# Side-chain swaps in a minibinder against an AraC-like protein

The target was a bacterial AraC-like DNA-binding protein, possibly a single domain of it.

Target sequence: MLRLIEADLDRDLSLAVLADESGYSRSHFLRMFRSATGFTPHQYLVFRRIEKAKSLMKNSKATLVEIALDCGFSSHAHFTRVFQRTLNVAPSYFRRHL

The site was a long, mostly helical surface, rich in aromatic and aliphatic side chains, with several charged ones among them. An 80-residue minibinder laid its second helix along it.

Starting binder sequence: SPEEQLEELEEVAKELKKELKELVKEYKKAQAAAESSSGSDGDDEEKKLLQLADEIVKVQVEIIEQRVKIFLLKIKAEKQ

Predicted starting complex, target first:
């Protein structure tokens, strides 16, 4: 279970799958997850996507548009907004100054 | 054992929180230094700020990952 969560960043974490494996209702699972981790499963996925994007910027020549889509963001604009909120710099600035 | 594994994971999370506090202190020092510099010296301090910000986010993600592992381990233990 932990390896599947860590290894599959492009796969949407199914709250139903995790809740079903736990034996709790979906709403109870969400409350316990947030209480224990401080984040919803979706927020956790977003952080993992940002870390993947940073790795692709360092290790490939893919464009920021390609990286955004490969990491599961709906658009380059959405990726840019989330990236700036997380790292306090634009993705292009981050990549240029690595 | 599950108990030993849980204790180890909680210790890792505790150490990561200490590392995060030290990184935030270093970020604040670099930020103050960058504000007092200009020219080529300012470029070096901006690079340091970027490196620290990147590392701070990495450690924050590691802390969250440890908490997720602990949560899932506790859920598994409750079902047994």
């Amino acid at each position: 279970m932990l390896r599947l969560i860590e290894a599959d960043l492009d796969r949407d974490l199914s709250l139903a799958v995790l809740a079903d494996e736990s034996g709790y209702s979906r709403s109870h699972f969400l409350r316990m997850f947030r209480s224990a981790t401080g984040f919803t499963p979706h927020q956790y996925l977003v952080f993992r996507r940002i870390e993947k994007a940073k790795s692709l910027m360092k290790n490939s020549k893919a464009t920021l548009v390609e990286i955004a889509l490969d990491c599961g963001f709906s658009s380059h604009a959405h990726f840019t907004r989330v990236f700036q909120r997380t790292l306090n710099v634009a993705p292009s600035y981050f990549r240029r100054h690595l | 054992s599950p108990e030993e594994q849980l204790e180890e994971l909680e210790e890792v999370a505790k150490e990561l929180k200490k590392e995060l506090k030290e990184l935030v202190k270093e970020y604040k020092k670099a930020q103050a230094a960058a504000e007092s510099s200009s020219g080529s010296d300012g470029d070096d301090e901006e690079k340091k700020l970027l490196q620290l910000a990147d590392e701070i986010v990495k450690v924050q993600v590691e802390i969250i990952e440890q908490r997720v592992k602990i949560f899932l381990l506790k859920i598994k233990a409750e079902k047994q």

The site ran from target S22 and Y24, past F29, F33, Y44 and F47, to the charged E51, K54 and K58 and on to F94 and H97. All structures and effects on binding were computational calls from a model's assessment of the interface, not measurements. Each design was built on and compared with the incumbent, the best design up to then. Swaps were in binder helix 2 unless noted.

## Design 1: I64Y

I64Y was predicted to bind worse and was dropped. Binder I64 had nestled against target F39, Y44 and F47, whereas the tyrosine could not be placed reliably. A large ring with a polar tip may not have fitted this aromatic patch.

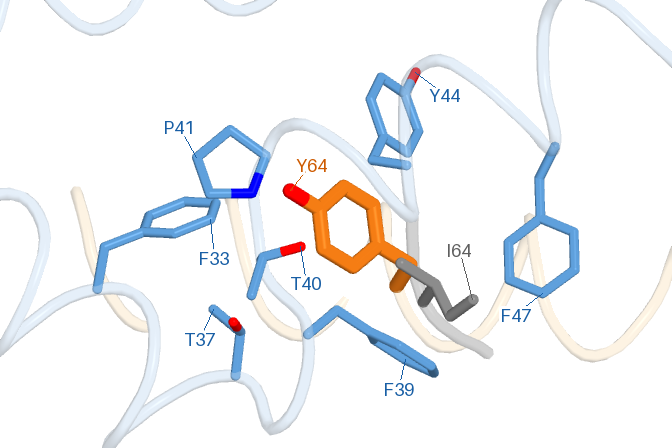
Binder swap I64Y, with the old side chain gray, the new one orange and target residues, including F39, Y44 and F47, blue. Throughout, dashed lines are the polar contacts of just the one model drawn; only those that persist from model to model count as bonds in the text.

## Design 2: F71M

Predicted affinity increased with F71M, which became the incumbent. The phenylalanine had touched target F29, M32, F33 and A36, and methionine kept all but F33. A flexible hydrophobic chain may have settled here more easily than a rigid ring. Distant contacts also shifted: binder Y27 gained a hydrogen bond to target N88, while binder D54 lost its salt bridge to target K58.

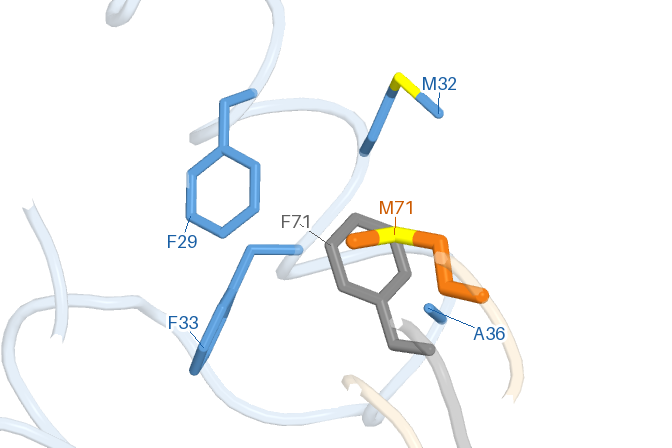
Binder swap F71M with target F29, M32, F33 and A36.

## Design 3: D43E

D43E left predicted affinity about the same and was not kept. Neither acid made a lasting contact with the target, so the extra length presumably had nothing to act on.

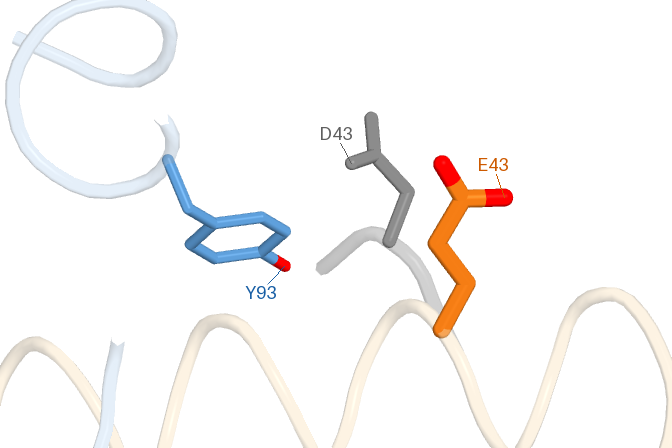
Binder swap D43E with target Y93.

## Design 4: Y27R

Y27R, in helix 1, was predicted to bind about as well as the incumbent, which stayed. The tyrosine's hydrogen bond to target N88 disappeared and arginine found no stable partner, suggesting that the bond had contributed little.

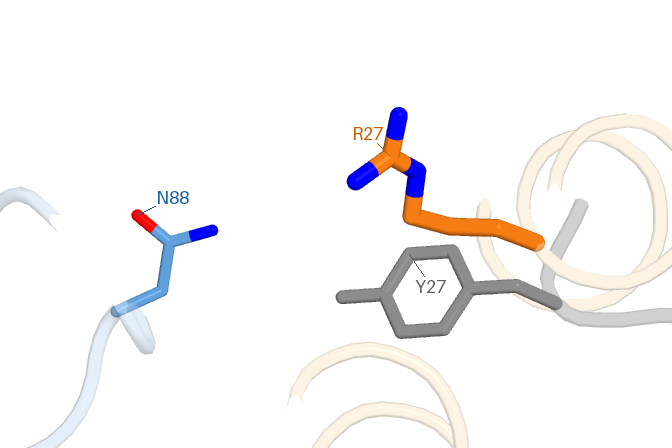
Binder swap Y27R with target N88.

## Design 5: L50V, R67K and V68I

The design combining L50V, R67K and V68I was predicted to bind better, and all three swaps were carried forward. Binder V50 kept target F94 and traded V89 for Y93 and H97. Binder K67 lay against target A36 and T37, as arginine had. Binder I68, one carbon larger than valine, reached target L2 and Y44 as well as F33, and binder D54 recovered its salt bridge to target K58. Fuller hydrophobic packing was a plausible cause, but no single swap could be credited.

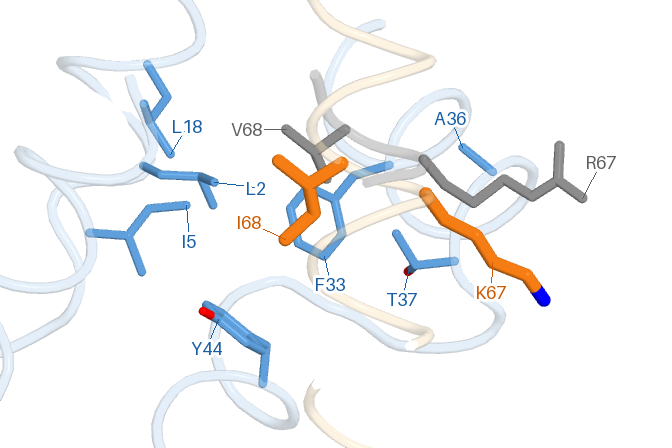
Binder swaps V68I and R67K with target L2, F33, A36, T37 and Y44.

## Design 6: E46L, E65R and L72Y

With E46L, E65R and L72Y, predicted affinity decreased, so the incumbent stood. Binder L46 still touched target Y93 but could not hydrogen-bond to it. Binder E65 had made a salt bridge with target R48 and a hydrogen bond with Y44; arginine lost both and put a positive charge beside R48. Binder Y72 left target M1 and only grazed L18 and E21. Charge repulsion or the bulky ring could have been responsible.

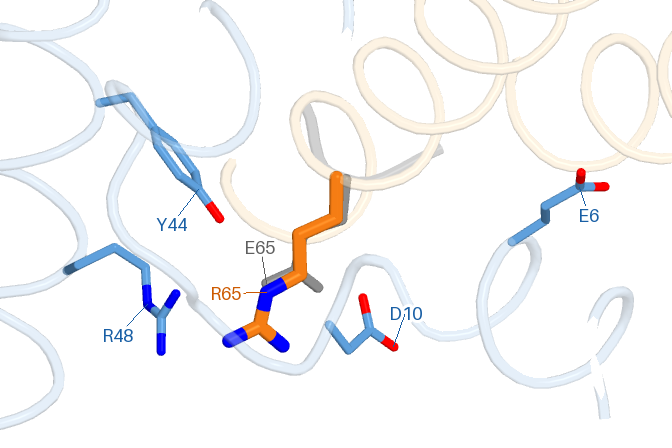
Binder swap E65R with target E6, D10, Y44 and R48.

## Design 7: E65I, I68M and L72F

E65I, I68M and L72F together lowered predicted affinity and were discarded. Binder I65 lost the glutamate's polar bonds and merely brushed target Y44. Binder M68 held target F33 and Y44 but lost L2, while binder F72 moved from target M1 to L18 and S22. As in design 6, an aromatic residue at binder position 72 came with loss of the acid at 65, so their effects could not be separated.

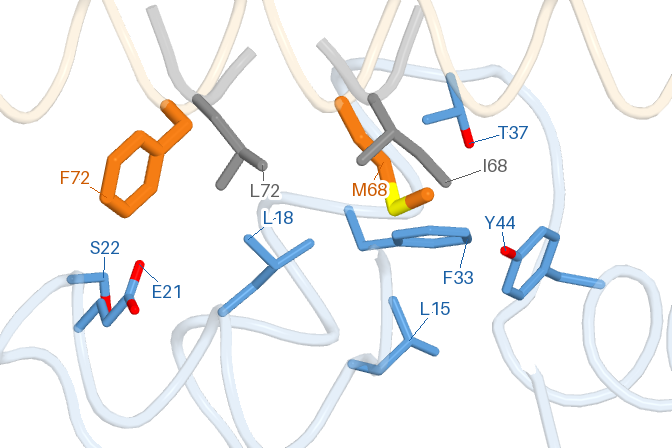
Binder swaps I68M and L72F with target L18, S22, F33 and Y44.

## Design 8: E46A

E46A was predicted to bind better and became the incumbent. Alanine gave up the glutamate's hydrogen bond to target Y93, but stayed against that residue and added H97. Far along the helix, binder K79 gained a hydrogen bond to the backbone of target E21. A methyl group may have suited the two rings better than a carboxylate, which is costly to withdraw from water.

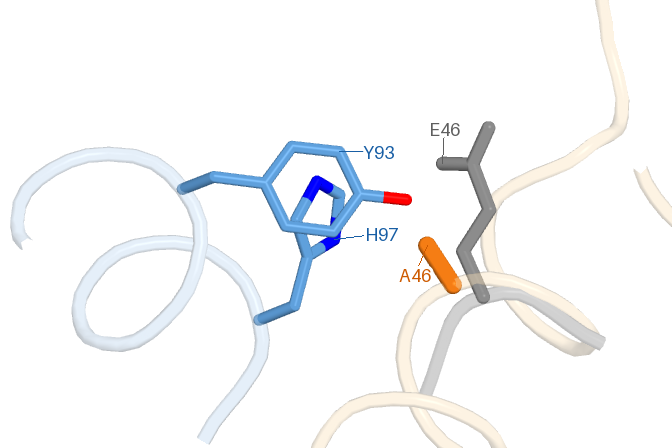
Binder swap E46A with target Y93 and H97.

## Design 9: Y27M, K67N and L72R

Predicted affinity hardly moved with Y27M in helix 1, K67N and L72R, and none was kept. Binder M27 lost the tyrosine's faint contacts, and binder N67 retained target T37 but not A36. Binder R72 exchanged target M1 for L18 and a salt bridge with E21, while the bridge from binder E65 to target R48 disappeared. Gains and losses may have cancelled.

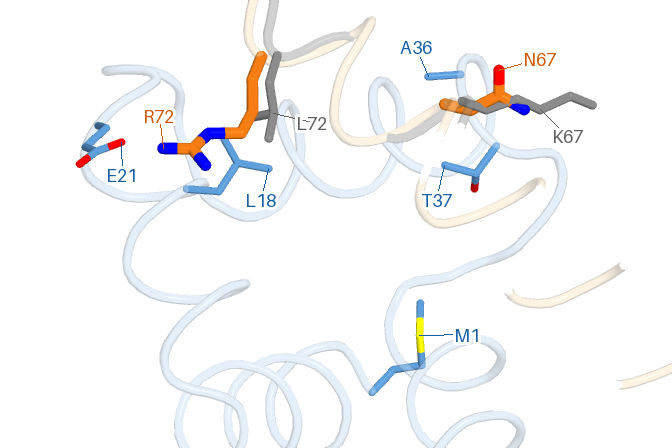
Binder swaps K67N and L72R with target M1, L18, E21, A36 and T37.

## Design 10: V57S

V57S increased predicted affinity and was carried forward. Valine had rested against target T86 and L87. Serine kept the L87 contact and formed hydrogen bonds with target E51 and K54. Its small hydroxyl probably suited this boundary between nonpolar and charged surface, offering the charged groups a partner that valine could not.

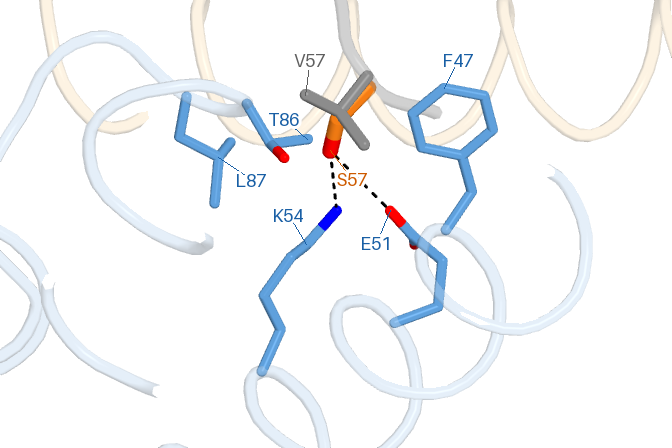
Binder swap V57S with target E51, K54, T86 and L87.

## Design 11: K79Q

K79Q made no appreciable difference to predicted affinity, and the incumbent remained. Glutamine preserved the hydrogen bond to the backbone of target S22 but lost lysine's packing against that residue. Neither that packing nor the charge appeared important.

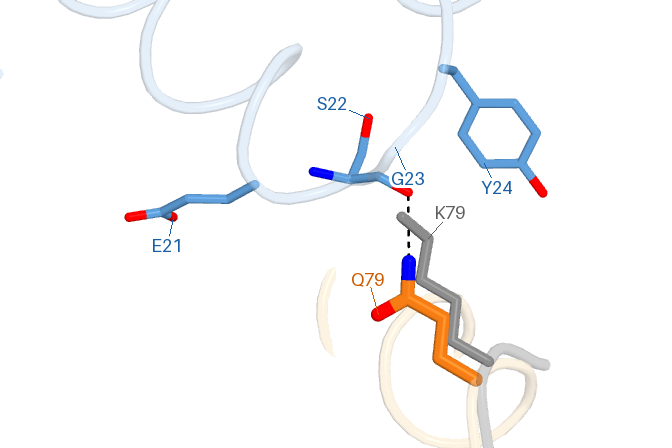
Binder swap K79Q with target E21, S22, G23 and Y24.

## Design 12: D54E, I64L and M71L

A design carrying D54E, I64L and M71L was predicted to bind worse and was set aside. Binder E54 kept the salt bridges to target K54 and K58, and binder L64 had the same neighbours as isoleucine. Binder L71 lost target F29, although binder I75 picked it up. Binder V61, K67 and K79 also shed contacts. Altered side-chain shapes may have disturbed the helix's fit, but the contacts identified no single cause.

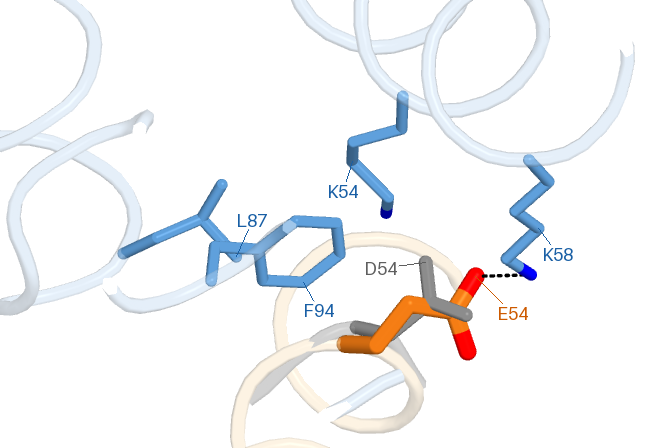
Binder swap D54E with target K54, K58, L87 and F94.

## Design 13: E55Q, K58T and K79Q

E55Q, K58T and K79Q left predicted affinity roughly level and were not adopted. Binder position 55 stayed out of steady contact, and Q79 behaved as in design 11. Binder T58 made hydrogen bonds to target E51 and K54, which the lysine had only skimmed. These bonds brought no net gain, perhaps because binder S57 already served the same pair.

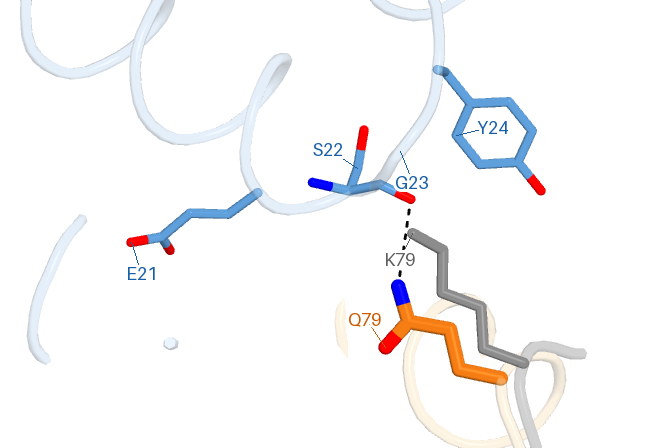
Binder swap K79Q with target residues E21 through Y24.

## Design 14: A53V, E65S and L72K

With A53V, E65S and L72K, the binder was predicted to bind much like the incumbent, which was retained. Binder V53 added target F94 to its L87 contact, and binder K72 shifted from target M1 to L2. Binder S65 lost the salt bridge to target R48 and the hydrogen bond to Y44. Either those bonds were dispensable or the other swaps compensated.

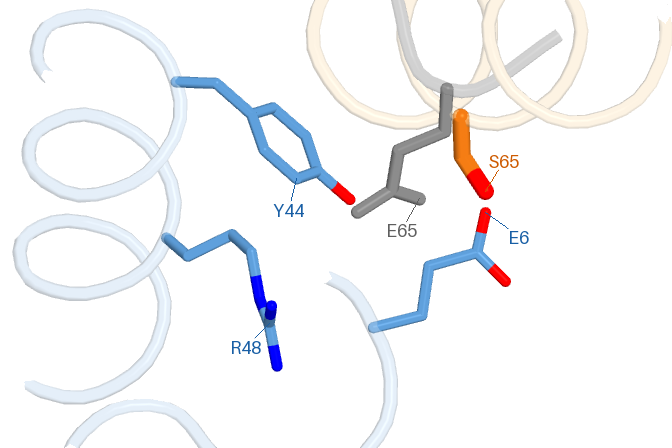
Binder swap E65S with target E6, Y44 and R48.

## Design 15: E8R

Predicted affinity was essentially unchanged by E8R, in helix 1, and the swap was not kept. Neither side chain engaged the target, which probably explained why reversing the charge mattered so little.

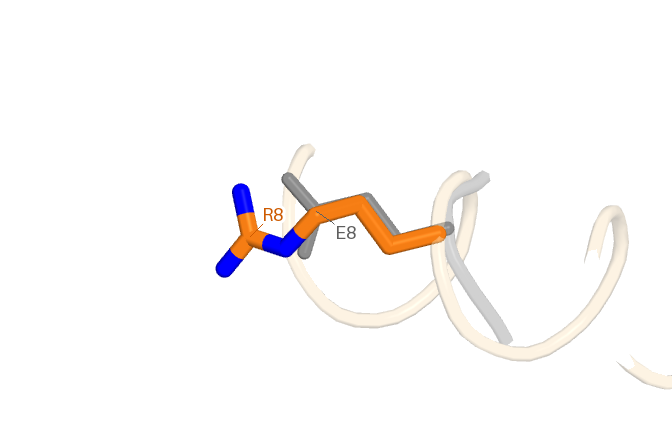
Binder swap E8R, with no target residue near enough to be drawn.

## Design 16: K58R

K58R was predicted to bind about equally well, leaving the incumbent in place. Arginine kept the binder lysine's positive charge and made the same glancing contact with target E51 and K54.

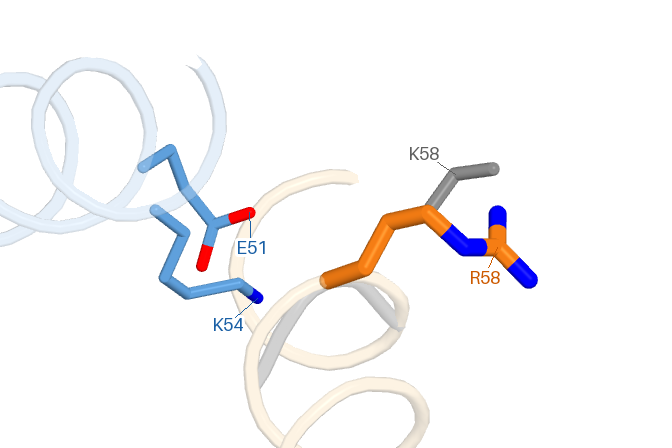
Binder swap K58R with target E51 and K54.

## The resulting binder: E46A, L50V, V57S, R67K, V68I and F71M

Design 10 was the best overall. With these six swaps it was predicted to bind far better than the starting binder, and its interface was modelled with confidence.

Final binder sequence: SPEEQLEELEEVAKELKKELKELVKEYKKAQAAAESSSGSDGDDEAKKLVQLADEISKVQVEIIEQKIKIMLLKIKAEKQ

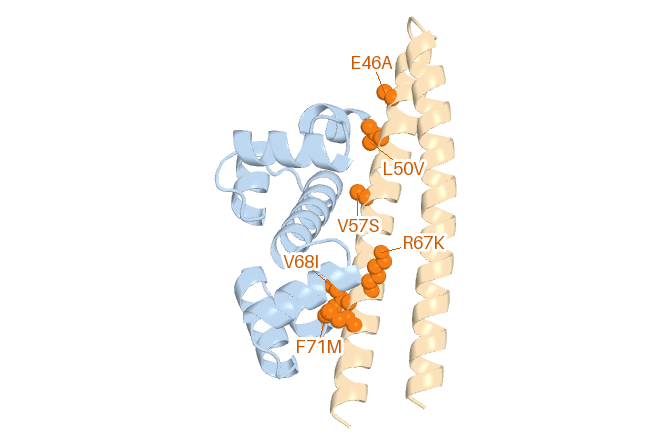
The final complex, with the target pale blue, the binder pale orange and side chains that differ from the start as orange spheres.

## What this target wants from a binder

The predictions favored one long helix with an aliphatic stripe facing the target's aromatic surface. Binder V61, I64, I68, M71 and I75 formed that stripe, running from target F47 and Y44 past F33 and F29 to Y24. Single swaps favored isoleucine over tyrosine at 64 and methionine over phenylalanine at 71, whereas 61 and 75 were never varied. Near target Y93 and H97, the favored binder residues were small and nonpolar: A46 and, as part of a combined change, V50.

At the charged patch, the predictions favored a small hydroxyl at binder position 57, bonding to target E51 and K54. Binder D54 paired with target K54 and K58, and binder E65 with target R48, though neither acid was tested alone and one design lost E65 without a net penalty.

The predictions argued against those aromatic rings at binder positions 64 and 71. Combined swaps gave more tentative warnings against rings at 72, a positive charge at 65, and the conservative-looking trio of D54E, I64L and M71L. The swaps tried at binder positions 8, 27, 43, 58 and 79 made little predicted difference.